The target was a DUF924-domain-containing protein from Penicillium subrubescens: MAPKTYKDVLDFWFGAKSSRDYLRPKPFWYGSPADDKYVRKHLSECYEAARDGTLDHWRVRGKGEGALTLILLLDQVPRNIFRDTPEAYATDSKAVSVSRYAIERDSL

The starting antibody Fv, numbered sequentially along each chain, was: VH: QVQLQQSGPEDVKPGASVKISCKASGYSLAGTGVYWNWVKQSPGKGLEWLAHIYDDGSSYYNPSLKSRATLTVDKSSSTVYLELRSLTSEDSSVYYCARVEYDIDDIPKVYWGQGTTVTVSS VL: DIVMTQTPSSLPVSLGDQASISCRSSQSLVDDSGDNLLEWYLQKPGQSPKLLIYKASDRYSGVPDRFSGSGSGTDFTLKISRVEAEDLGIYYCFQNYEAPFTFGAGTKLELK

All structures and effects on binding were computed from models of the complex rather than measured.

## Round 1: heavy Tyr54→Leu

Heavy Tyr54, in CDR-H2, lay against target Asp56, Arg59 and Tyr101 and hydrogen-bonded to that aspartate's backbone. Its replacement by leucine raised predicted affinity, and the variant became the baseline.

Leu54 touched only target Arg59, while heavy Tyr35 took over the backbone bond and settled against target Asp56 and His57. The smaller residue may have let CDR-H1 seat better, outweighing contacts lost with target Glu104 and Leu108.

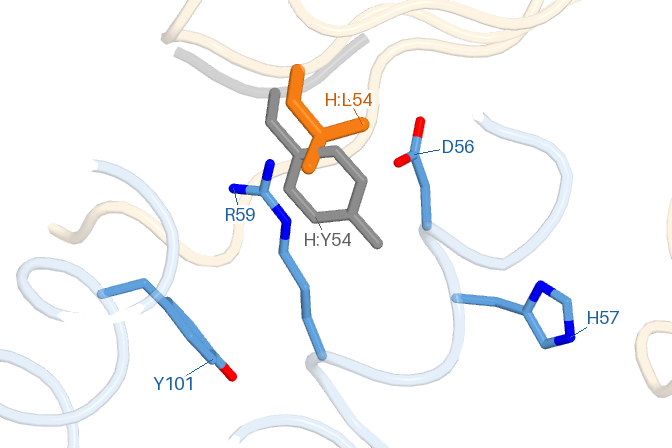
Heavy Tyr54→Leu, with the old side chain gray, the new one orange and target Asp56, His57, Arg59 and Tyr101 blue. Dashes in these pictures mark polar contacts in a single prediction; only those that persist from model to model count as bonds in the text.

## Round 2: heavy Tyr35→Arg and light Leu37→Arg

Arginine replaced both heavy Tyr35, which contacted target Asp56, His57 and Val60, and light Leu37 of CDR-L1, which rested on target Arg61. The variant was a far poorer predicted binder.

No reliable pose emerged. Repulsion from target Arg59 and Arg61 was a plausible cause, though neither replacement could be blamed individually.

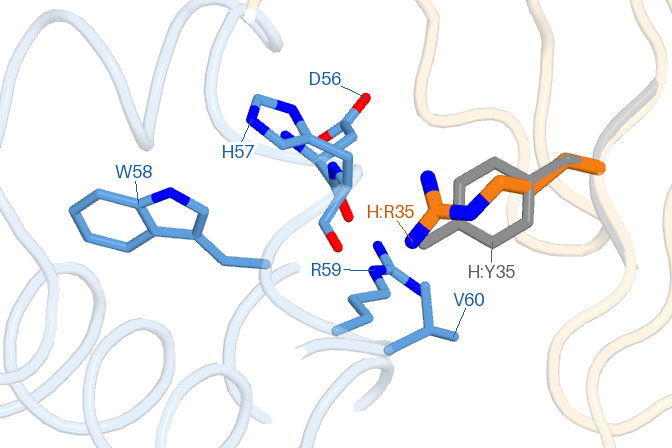
Heavy Tyr35→Arg overlaid on the baseline pose, beside target Asp56, His57, Arg59 and Val60.

## Round 3: heavy Tyr35→Lys

Heavy Tyr35, hydrogen-bonded to the backbone of target Asp56, was next changed alone to lysine. Predicted affinity fell sharply.

Lys35 touched only that aspartate, and the pose shifted, drawing heavy His52 toward target Asp52 and Thr54 and separating heavy Leu54 from target Arg59. A flexible, charged chain apparently could not stand in for a ring against target His57 and Val60.

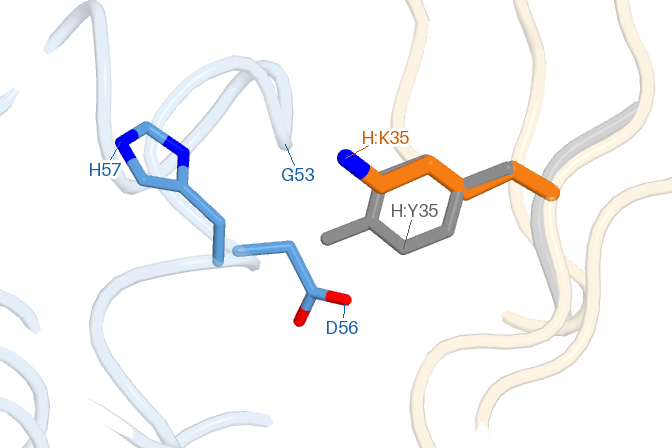
Heavy Tyr35→Lys near target Gly53, Asp56 and His57, with the earlier binder superimposed on the new pose.

## Round 4: heavy Ser58→Lys

In CDR-H2, heavy Ser58 formed a hydrogen bond with target Arg59. Lysine here was predicted to be strongly deleterious.

The complex could not be modelled with confidence, possibly because a long cation was hard to accommodate beside target Arg59 and Lys94.

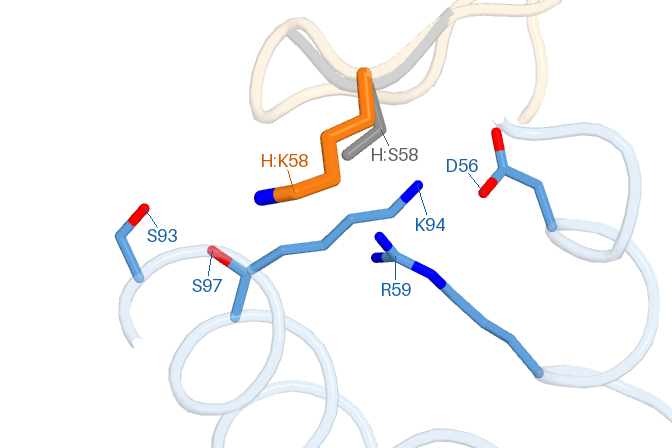
Heavy Ser58→Lys placed on the baseline pose, near target Asp56, Arg59, Lys94 and Ser97.

## Round 5: heavy Thr32→Phe and light Asp31→Thr

Heavy Thr32 (CDR-H1) leaned on target Tyr101, and light Asp31 (CDR-L1) hydrogen-bonded to target Tyr6. With phenylalanine and threonine in their respective places, the design greatly underperformed in silico.

Its placement on the target was uncertain. Crowding by the ring, loss of the aspartate's bond, or both may have been responsible.

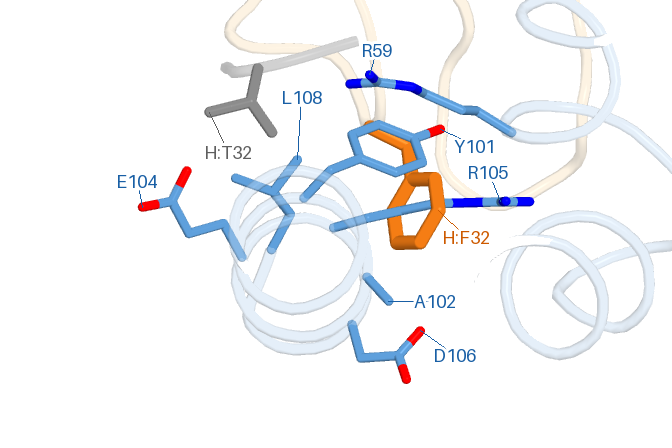
Heavy Thr32→Phe overlaid on the baseline pose, near target Tyr101, Glu104, Arg105 and Leu108.

## Round 6: light Leu37→Tyr

Light Leu37, lying against target Arg61, was exchanged for tyrosine. The replacement was expected to enhance affinity and was carried forward.

Tyr37 kept the same partner, while heavy Asp106 no longer rested on target Lys63. These contacts did not explain the gain, although an aromatic face may suit arginine's flat, charged end better than an aliphatic chain does.

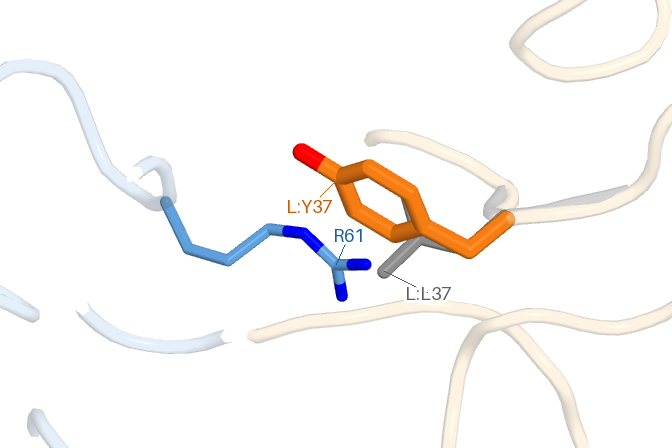
Light Leu37→Tyr beside target Arg61.

## Round 7: light Asp58→Thr

Light Asp58, in CDR-L2, had no consistent contact with the target. Threonine was predicted to be neutral and was not retained.

It likewise found no partner, which probably explained the indifference. Elsewhere, heavy Ser58 traded its hydrogen bond with target Arg59 for bonds with target Asp56 and Lys94.

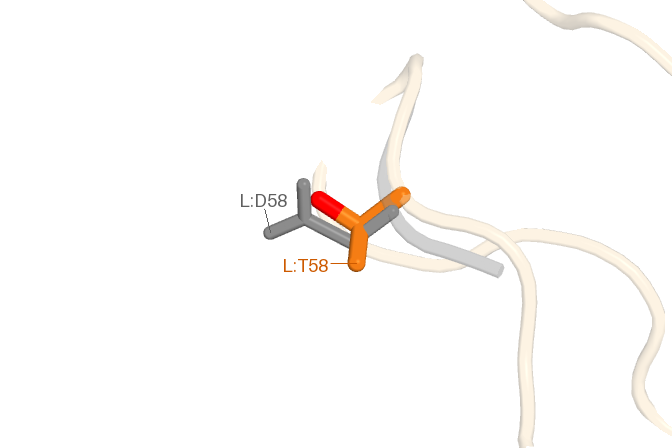
Light Asp58→Thr, with no target residue near enough to draw.

## Round 8: heavy Gly33→Ile and Tyr35→Phe

Within CDR-H1, isoleucine replaced heavy Gly33, which only grazed target Tyr101, and phenylalanine replaced heavy Tyr35, which sat on target Asp56, His57 and Val60. The pair outperformed the baseline in silico and took its place.

Ile33 nestled against target Arg59, Val60, Tyr101 and Arg105. Phe35 preserved the ring contacts without the backbone hydrogen bond, and heavy Ser58 switched partners as in round 7. Filling the space beside glycine with a nonpolar side chain was a plausible benefit, but the two replacements were not tested separately.

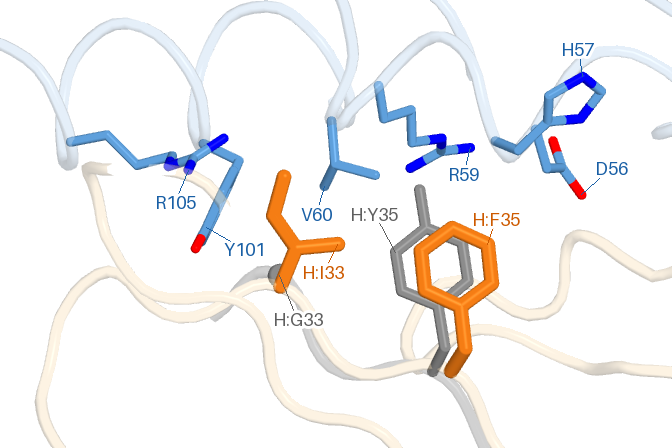
Heavy Gly33→Ile and Tyr35→Phe among target Asp56, His57, Arg59, Val60, Tyr101 and Arg105.

## Round 9: heavy Ser59→Tyr

Heavy Ser59, in CDR-H2, skimmed target Asp52, Gly53 and Asp56. Tyrosine left predicted affinity essentially unchanged, and the baseline stood.

The ring made the same marginal contacts, suggesting that this side chain was not directed into the interface.

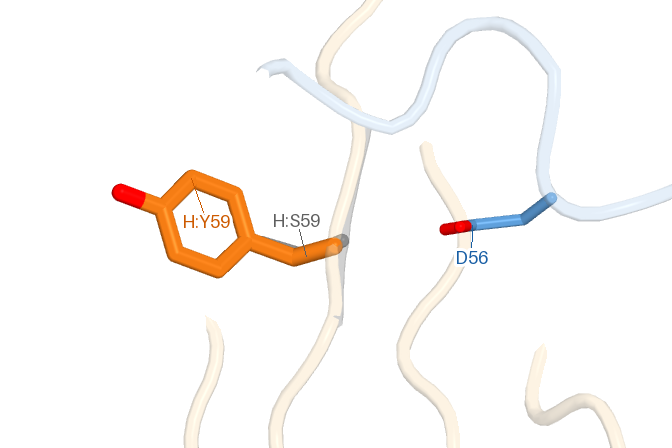
Heavy Ser59→Tyr near target Asp56.

## Round 10: heavy Thr32→Val

Heavy Thr32, by now without a stable target partner, was changed to the similarly shaped valine. The variant was neither a better nor a poorer predicted binder and was set aside.

Valine also made no lasting contact, so the threonine hydroxyl seemed to matter little.

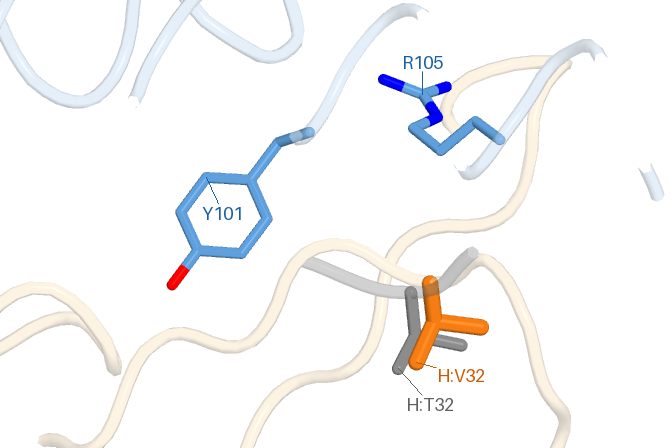
Heavy Thr32→Val near target Tyr101 and Arg105.

## Round 11: heavy Gly31→Tyr

Heavy Gly31, in CDR-H1, lightly brushed target Arg105. Tyrosine performed about as well in silico, and glycine was kept.

The new ring reached target Glu104 and Leu108, but these contacts were perhaps too peripheral to contribute.

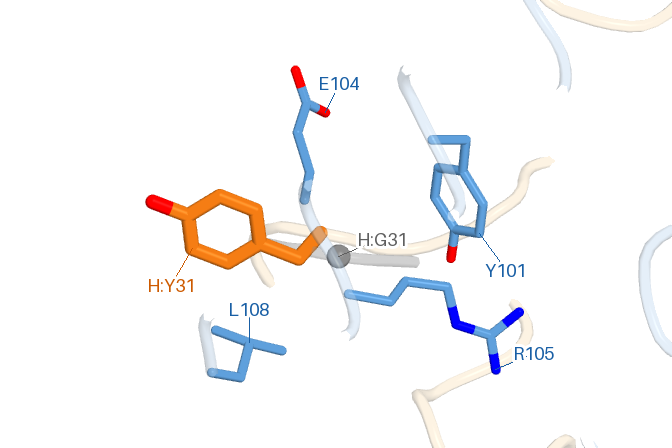
Heavy Gly31→Tyr with target Tyr101, Glu104, Arg105 and Leu108.

## Round 12: light Tyr97→Phe

Light Tyr97, in CDR-L3, hydrogen-bonded through its backbone to target His57. Phenylalanine was not expected to alter affinity and was not adopted.

The bond persisted, consistent with a main-chain interaction that did not need the hydroxyl.

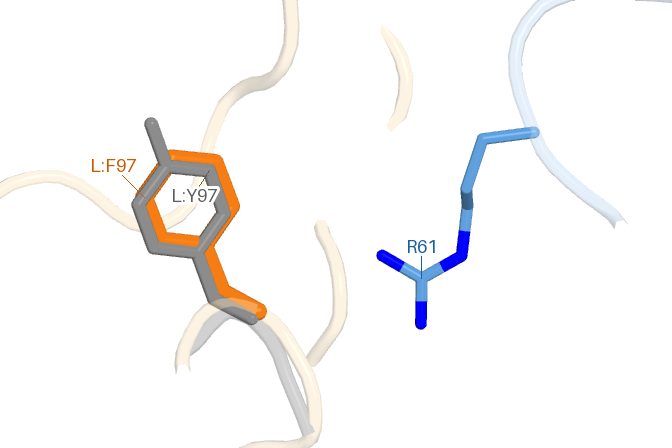
Light Tyr97→Phe near target Arg61.

## Round 13: heavy Ile33→Trp

Heavy Ile33, in contact with target Arg59, Val60, Tyr101 and Arg105, was enlarged to tryptophan. Predicted affinity held level, so isoleucine remained.

Trp33 retained those partners and added target Val98. The site apparently accepted extra bulk without rewarding it.

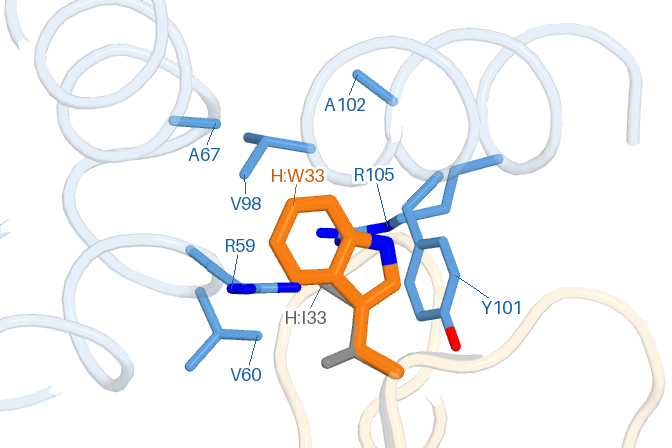
Heavy Ile33→Trp among target Arg59, Val60, Val98, Tyr101 and Arg105.

## Round 14: heavy Asp56→Tyr and light Tyr37→Ile

Heavy Asp56, in CDR-H2, formed a salt bridge with target Arg59 and a hydrogen bond with target Ser97, while light Tyr37 lay on target Arg61. Replacing them with tyrosine and isoleucine, respectively, was predicted to be deleterious, and the baseline was kept.

Heavy Tyr56 touched target Arg59, Lys94 and Ser97 but made neither polar interaction, and light Ile37 still met target Arg61. Losing the carboxylate, the light-chain ring or both probably outweighed new contacts elsewhere, including a hydrogen bond between the heavy Gly31 backbone and target Arg105.

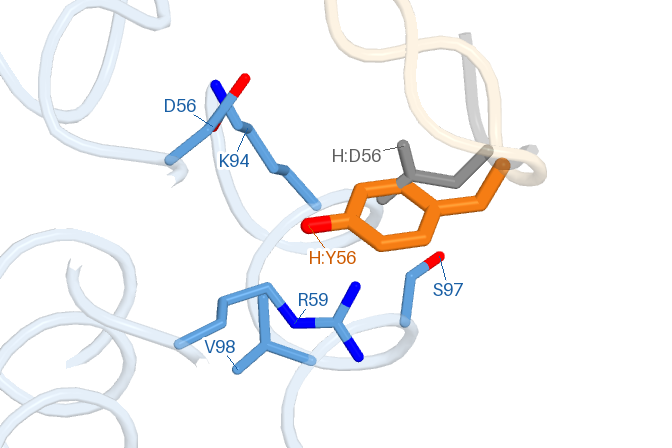
Heavy Asp56→Tyr beside target Arg59, Lys94 and Ser97.

## Round 15: heavy Ser59→Leu

Heavy Ser59, at the fringe of target Asp52, Gly53 and Asp56, was changed to leucine. The predicted effect was neutral, and serine stayed.

Leucine, like tyrosine, scarcely engaged the target, again suggesting a permissive position. Heavy Ile104 gained a contact with target Leu108 without evident benefit.

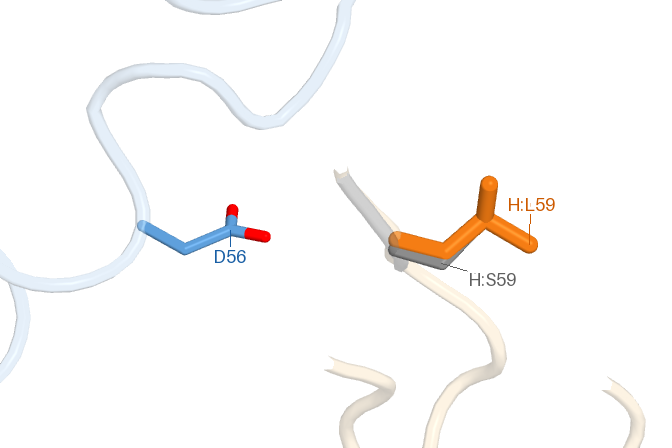
Heavy Ser59→Leu near target Asp56.

## The preferred design and its interface

The best design came from round 8 and combined heavy Gly33→Ile, Tyr35→Phe and Tyr54→Leu with light Leu37→Tyr. It was a far better predicted binder than the start, with a confidently modelled interface.

Its sequence was: VH: QVQLQQSGPEDVKPGASVKISCKASGYSLAGTIVFWNWVKQSPGKGLEWLAHILDDGSSYYNPSLKSRATLTVDKSSSTVYLELRSLTSEDSSVYYCARVEYDIDDIPKVYWGQGTTVTVSS VL: DIVMTQTPSSLPVSLGDQASISCRSSQSLVDDSGDNYLEWYLQKPGQSPKLLIYKASDRYSGVPDRFSGSGSGTDFTLKISRVEAEDLGIYYCFQNYEAPFTFGAGTKLELK

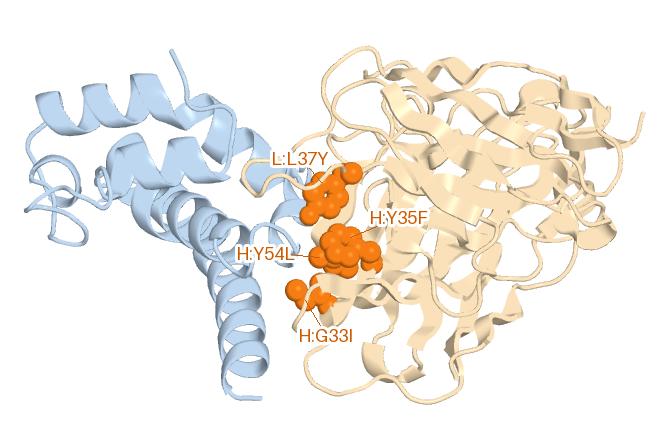
The whole final complex, with the target pale blue, the binder pale orange and side chains differing from the start as orange spheres.

The predictions favored nonpolar and aromatic packing against an arginine-rich surface. This meant isoleucine or tryptophan at heavy 33 against target Arg59, Val60, Tyr101 and Arg105, and an aromatic ring at heavy 35 against target Asp56, His57 and Val60. Leucine was preferred to tyrosine at heavy 54, and tyrosine to leucine at light 37, beside target Arg61.

Around this core, the models supported keeping small polar and acidic residues. Heavy Ser58 hydrogen-bonded to target Asp56 and Lys94, heavy Asp56 and Asp106 paired with target Arg59 and Arg105, and light Asp31 and Asp32 engaged target Thr5 through Lys7, although none of these binder aspartates was varied alone.

The clearest thing to avoid was lysine at heavy 35 or 58. Paired replacements also cautioned, less directly, against adding arginines, enlarging heavy 32 or removing interface aspartates. Extra bulk at heavy 31 or 59 brought no predicted gain.